Researcher: A tryptophan in a loop marks this site on UPF0102 protein JD82_04805 from Actinomycetota. The starting design is a 72-residue helical minibinder.

Target: MSATVGGTSSHRPRSRGRGAHLALGRRGEELAARYLTDRGLVVLSRNWRCREGELDIIATDRTTLVVCEVKTRSGPRFGEPAEAVTEDKQARIRRITSRWLSEFGVGWCPIRFDVLAVDCSPGRAPTVRHIPGAF

Starting binder: MNKDDLIDVLKAIEYQDKGYSAKKAVKIVAKYSKMSKKEIEKEIKKLYKIFKKNPNYRKFVKSLKKILKQLQ

Folding the sequences together gives this model.
């Protein structure tokens, strides 16, 4: 009787940063979610996906549905602002939010779009900067 | 607080909307909640203060209960 062991795929990473980017993004989202809950918000959904993309965090402060885009960095900040979200990304986030509301049958709902800029630089404690109503 | 805590607070508000006293509503919910009676009362007071300023937020709170039920 022979057992078959599935072979490992040694697909070379396209860039040495791809796997690190996914882990960094996941860590940043975890830090952002904790930041929000520590400040009294309730996280309703994380990584909610539809055909047009993904919403990182959907939370509420009990008066408003707060849709949070998480921007995570692990390096110098002198390039571009961590909180920047392009107009195209903003429009996509608004469309995905509409799909989320439709999926849950939500009626009247005040909505705010926030950015959480997370800095996970090595050798330092992570930081979270919360920009309410960023767009 | 987490989603389960918020659900418990919203249940207490629902009991009061049905005519239960605040004390009785909190007592009922606290029996099965990880939140204490005092914690539930504190959260309810926050919400009623919000409703007093703008009654439309009652509509949003009802939507939150619906969302949370569907997420379970």
């Amino acid at each position: 009787m022979s057992a078959t062991v599935g072979g490992t795929s040694s697909h070379r990473p396209r860039s040495r940063g791809r796997g690190a980017h996914l882990a960094l993004g996941r860590r940043g989202e975890e830090l952002a979610a904790r930041y929000l809950t520590d400040r009294g918000l309730v996280v309703l959904s994380r990584n909610w996906r539809c055909r047009e993309g993904e919403l990182d965090i959907i939370a509420t402060d009990r008066t408003t549905l707060v849709v949070c885009e998480v921007k995570t960095r692990s390096g110098p900040r002198f390039g571009e602002p961590a909180e920047a979200v392009t107009e195209d990304k903003q429009a996509r986030i608004r469309r995905i939010t509409s799909r989320w509301l439709s999926e849950f049958g939500v009626g009247w709902c005040p909505i705010r779009f926030d950015v959480l800029a997370v800095d996970c630089s090595p050798g330092r404690a992570p930081t979270v900067r919360h920009i309410p109503g960023a767009f | 607080m987490n989603k389960d805590d918020l659900i418990d607070v919203l249940k207490a508000i629902e009991y009061q909307d049905k005519g239960y006293s605040a004390k009785k509503a909190v007592k009922i919910v606290a029996k099965y909640s990880k939140m204490s009676k005092k914690e539930i009362e504190k959260e309810i007071k926050k919400l009623y203060k919000i409703f007093k300023k703008n009654p439309n937020y009652r509509k949003f709170v009802k939507s939150l209960k619906k969302i949370l039920k569907q997420l379970q």

Modeller: That tryptophan is the target's W108. The structures and outcomes here are all computed, by assessing the interface of predicted complexes, and none is measured. Each variant is compared with the parent, the best design so far.

Researcher: What is the verdict on the binder edits L47N and L68P?

Modeller: Unfavourable; predicted binding goes down. In the parent, L47 in helix 3 rests against target R62, and L68 in helix 4 against target L44. The variant has no reliable placement. Asparagine gives up hydrophobic surface and proline disrupts helices, so either could be responsible.

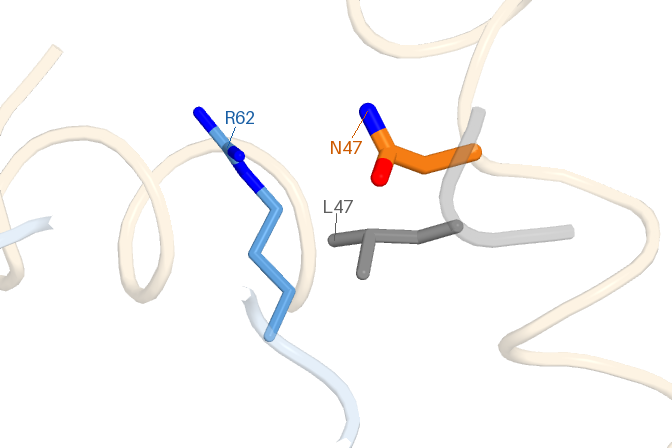
L47N near target R62, overlaid on the parent's pose, with the old side chain gray, the new one orange and the target blue. Dashes in these pictures mark polar contacts in a single prediction; only those that persist from model to model count as bonds in the text.

Researcher: Do N56S, K66I and I67L make a stronger or weaker candidate?

Modeller: Weaker, the prediction suggests, with an uncertain pose. In the parent's helix 4, N56 meets target W108, K66 grazes target F104 and G105, and I67 nestles among target W100, F104 and V106. That hydrophobic cluster may prefer isoleucine's shape, but the edit is not isolated.

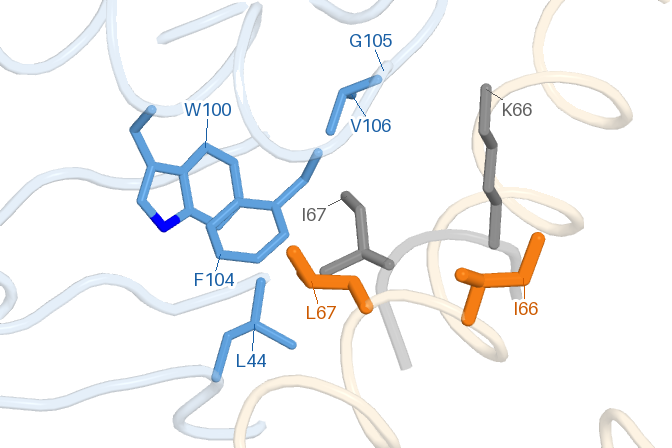
I67L and K66I near target W100, F104 and V106.

Researcher: Do E43Y and L47I improve binding?

Modeller: No, predicted binding is on a par, and the parent stays. E43's salt bridge and L47's contact with target R62 both disappear. Binder L6 and Y57 reach that arginine instead, which may compensate.

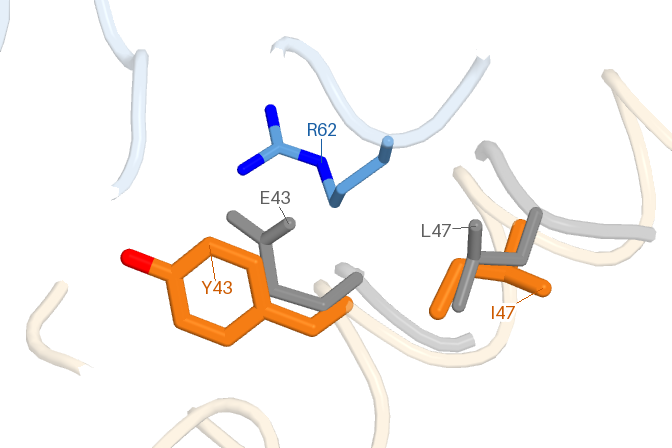
L47I and E43Y near target R62.

Researcher: How would you judge L6F, Y57N and Q70F?

Modeller: Very unfavourable; modelled binding falls steeply. The parent sets L6 against target V42, Y57 against target T63 and W108, and Q70 against target F104. No dependable pose remains. Losing the tyrosine ring or crowding in phenylalanines could explain it.

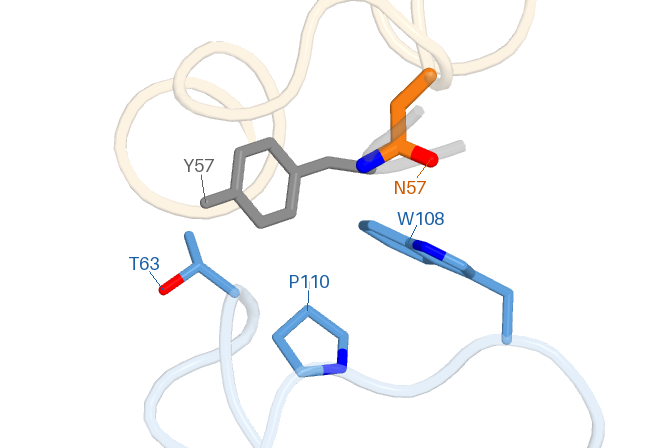
Y57N near target T63, W108 and P110, overlaid on the parent's pose.

Researcher: Stronger or weaker with L64F and L71W?

Modeller: Much weaker, by prediction. L64 lies against target T60, and L71 against target L44 and F104. The replacements are still hydrophobic, yet the placement becomes unreliable, perhaps because the rings need too much room.

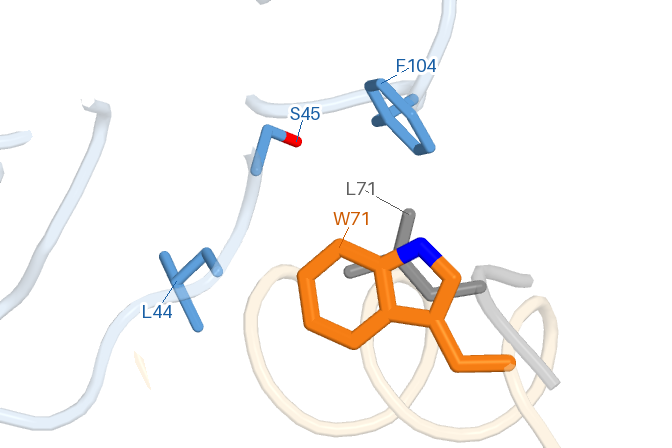
L71W near target L44, S45 and F104.

Researcher: Is binding better with F60M and L71K?

Modeller: No, predicted binding declines sharply, without a clear pose. The parent's F60 spans target loops, touching R62, T63, T64, W108 and C109. Methionine lacks its flat ring, while lysine puts a charge where L71 meets hydrophobic side chains. Both are plausible costs.

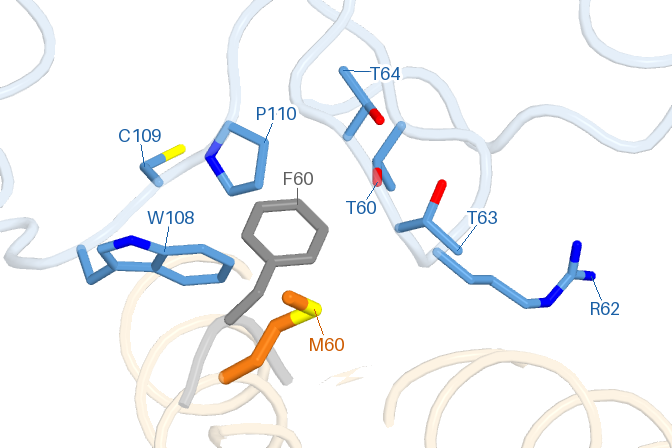
F60M near target T63, W108 and C109, overlaid on the parent's pose.

Researcher: Your verdict on F60L, L64D and Q70Y?

Modeller: Strongly unfavourable; expected binding drops, and the pose is unresolved. The F60 ring goes again, and tyrosine adds bulk beside target F104. Aspartate replaces the leucine against target T60, and burying its charge would probably be costly.

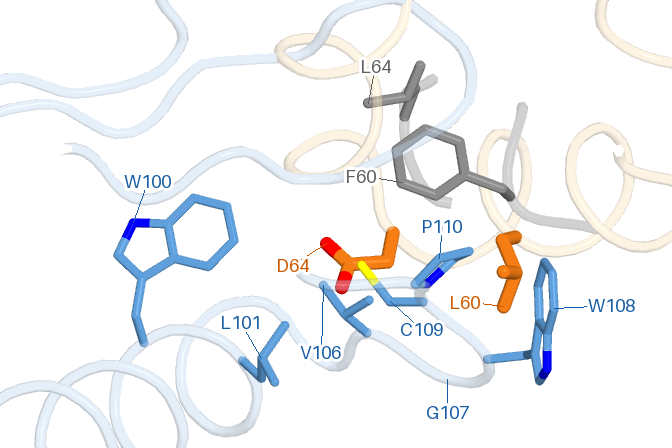
F60L and L64D near target W100, V106 and W108, overlaid on the parent's pose.

Researcher: What kind of candidate do K3A and E43Q make?

Modeller: A far weaker one, it seems from the prediction, with no firm placement. Alanine removes most of the helix 1 side chain lying along target L44, and glutamine cannot form a salt bridge with target R62. Since E43Y loses that bridge in a variant that holds level, K3A is suspect, though unproven.

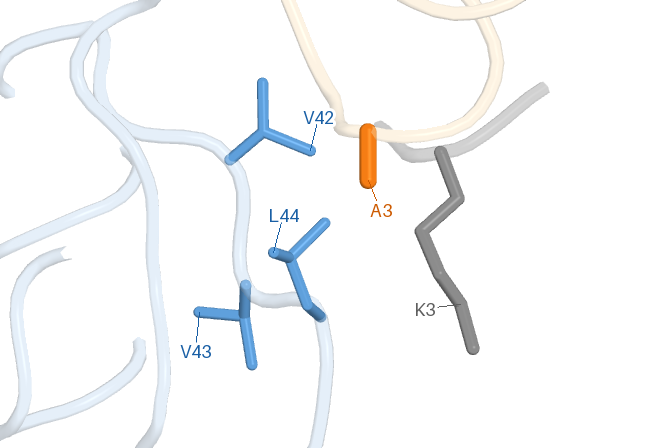
K3A near target V42, V43 and L44, overlaid on the parent's pose.

Researcher: Does binding improve with E43R and Q70M?

Modeller: No, computed binding declines a great deal, and the pose is doubtful. Arginine may repel target R62, which E43 attracts. Methionine also removes Q70's polar tip beside target F104, so the blame cannot be divided.

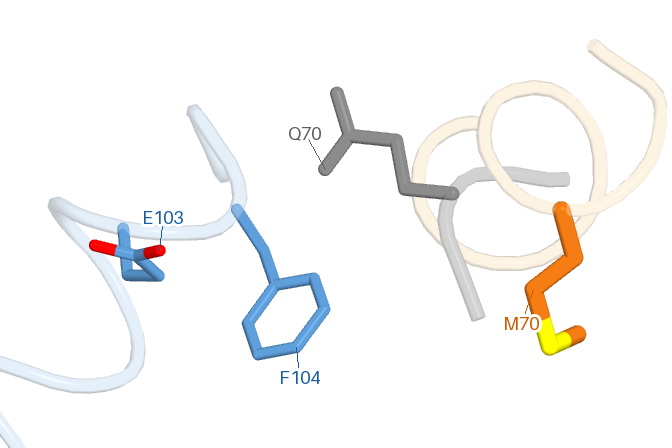
Q70M near target E103 and F104, overlaid on the parent's pose.

Researcher: How do you rate K3Q and N56R?

Modeller: Very favourable; predicted binding rises greatly, and this becomes the parent. Where K3 leans on target L44, Q3 hydrogen-bonds to the backbone of target V43, an interaction that suits an amide beside a strand. R56 keeps the contact with target W108, and arginine's flat, charged end suits an aromatic ring. Binder Y57 and L64 gain target P110 and L44 respectively, while F60 leaves W108. Either edit could drive the gain.

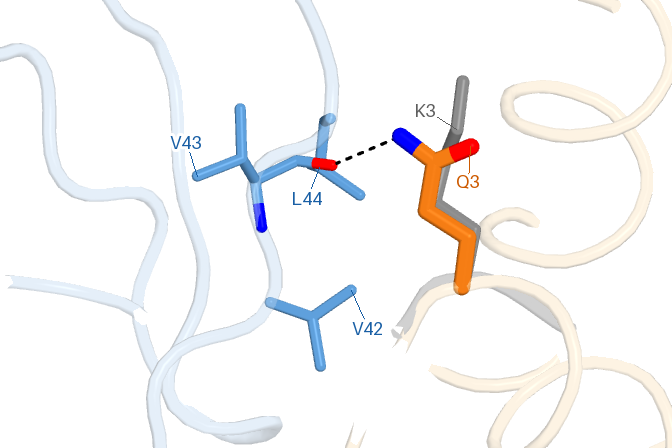
K3Q near target V42, V43 and L44.

Researcher: Are S36T, E41S and S63N a stronger or weaker combination?

Modeller: Weaker, the model suggests. Binder positions 36, in a loop, and 41, in helix 3, have no lasting target contact before or after. N63 settles against target V106, which S63 only brushes, while L71 loses target S45. These contacts leave the decline largely unexplained.

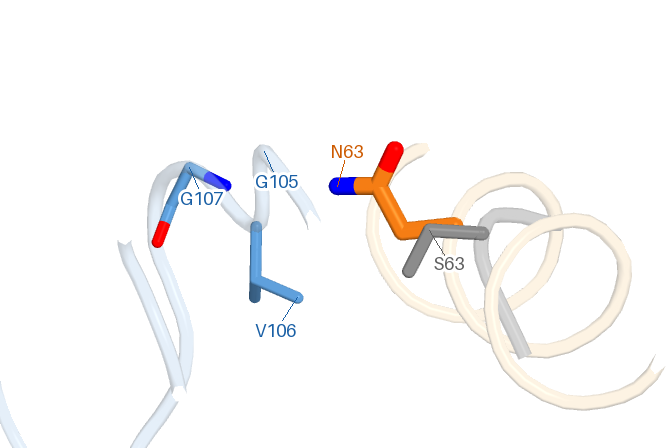
S63N near target G105, V106 and G107.

Researcher: Any improvement from L47G, R56L and Y57I?

Modeller: No, predicted binding declines heavily, with no trustworthy pose. Glycine removes the side chain against target R62 and tends to loosen helices. The other edits replace the arginine against target W108 and the ring touching target T63, W108 and P110, probably covering those loops less well.

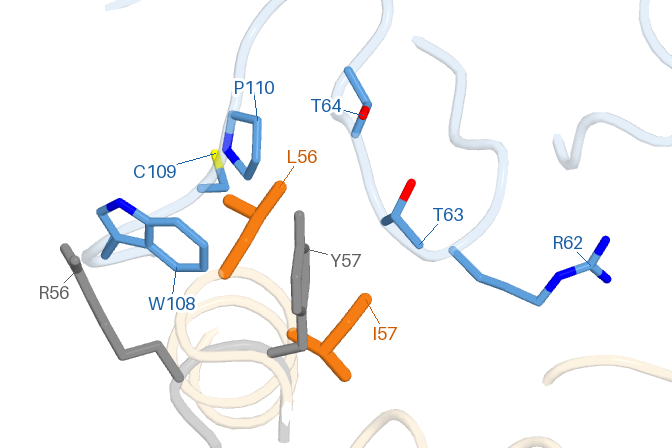
R56L and Y57I near target T63, W108 and P110, overlaid on the parent's pose.

Researcher: What is your call on I50F, Y57D and Q70N?

Modeller: Very unfavourable; modelled binding goes far down. F50 retains the contact with target T63, and N70 with target F104. However, D57 only skims target T63 and P110, and both it and R56 lose target W108. Despite new contacts elsewhere, a short acid seems a poor substitute for tyrosine.

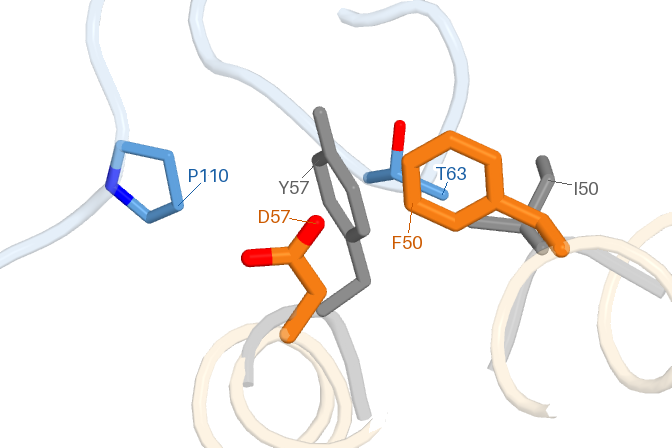
Y57D and I50F near target T63 and P110, with the parent overlaid on the variant's pose.

Researcher: Stronger or weaker with just E41S and S63N?

Modeller: Weaker, as predicted here, so the earlier decline does not require S36T. Position 41 stays out of contact and L71 again loses target S45. N63 meets target V106 and hydrogen-bonds to the backbone of target W108, yet that added bond does not deliver a net gain.

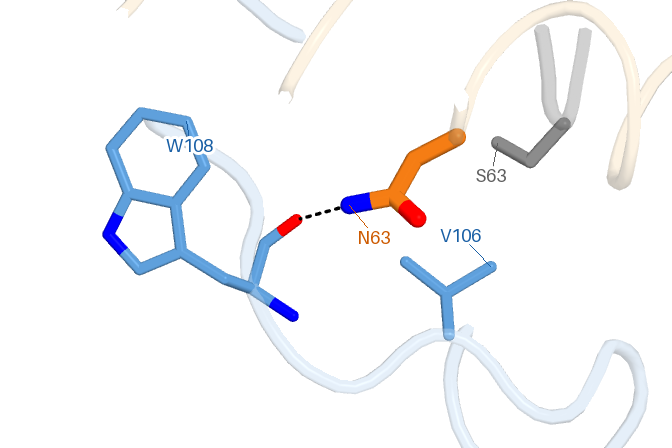
S63N near target V106 and W108.

Researcher: Do K34P, S63N and K69E improve binding?

Modeller: Yes, predicted binding improves, giving a new parent. N63 again bonds to target W108's backbone, and touches target V106 and G107. Binder Q70 gains a bond to target F104's backbone, though Y57 loses target W108 and P110. Positions 34, in a loop, and 69, in helix 4, make no persistent contact either way. With S63N in both weaker and stronger variants, its companions seem decisive: E41S may hurt, or K34P and K69E may help.

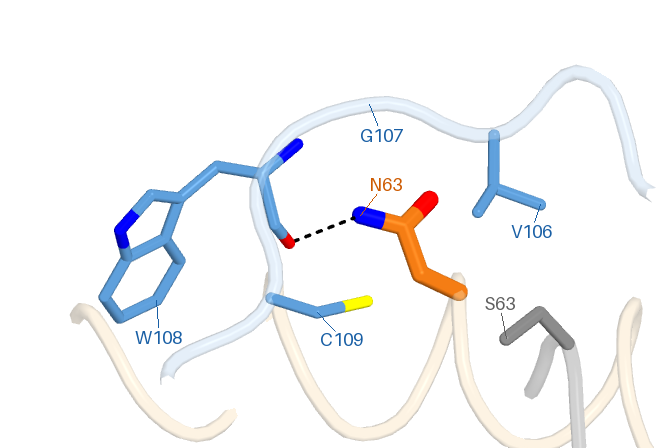
S63N near target V106, G107 and W108.

Researcher: And the verdict on D4K, I7L and I44A?

Modeller: Favourable; predicted binding goes up, and these edits are kept. None of these positions in helices 1 and 3 holds a target contact before or after. Elsewhere, binder Y57 and K66 gain bonds to the backbones of target R62 and G105 respectively, and L6 reaches R62, while I50 leaves target T63 and F60 leaves R62. The helices may settle differently, but that is an inference.

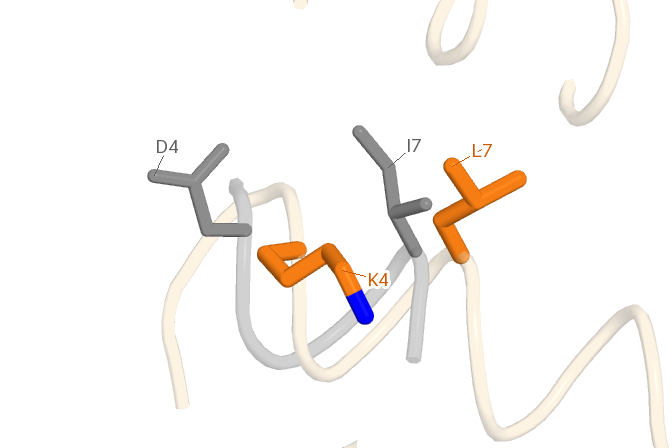
D4K and I7L, with no target residue close enough to draw.

Researcher: Which design is best overall?

Modeller: That one, carrying K3Q, D4K, I7L, K34P, I44A, N56R, S63N and K69E. Its predicted binding is far better than the starting design's, and its modelled interface is confident.

Final binder: MNQKDLLDVLKAIEYQDKGYSAKKAVKIVAKYSPMSKKEIEKEAKKLYKIFKKNPRYRKFVKNLKKILEQLQ

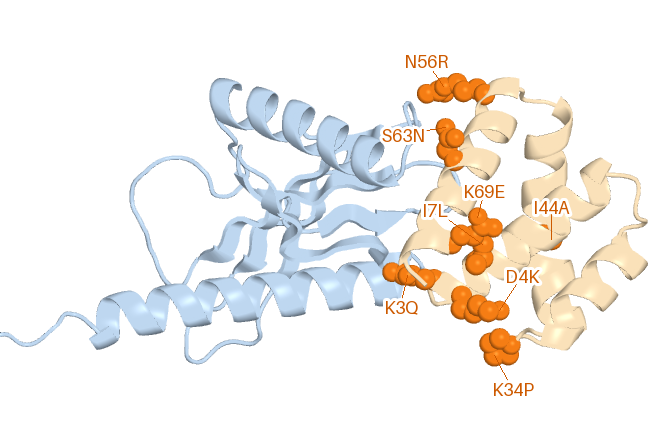
The final complex, with the target pale blue, the binder pale orange and side chains that differ from the start as orange spheres.

Researcher: So what does this target want from a binder?

Modeller: The predictions favour a hydrophobic face on helix 4: aromatic F60 and Y57 against the target loops around T63, with F60 also reaching C109 and P110, and aliphatic L64, I67 and L71 across target T60, L44, W100, F104 and V106. Binder L6 and L47 cover target V42 and R62.

Around that face, they favour polar side chains that reach the target's backbone: Q3 to V43 and L44, N63 to W108, K66 to G105 and Q70 to F104. Binder R56 and K59 lie against target W108 itself.

Because the edits come in groups, the cautions are tentative. The predictions argue against removing the rings at binder positions 57 and 60, putting bulky rings or charges at 64 and 71, cutting position 3 down to alanine, or placing proline or glycine in the contacting helices.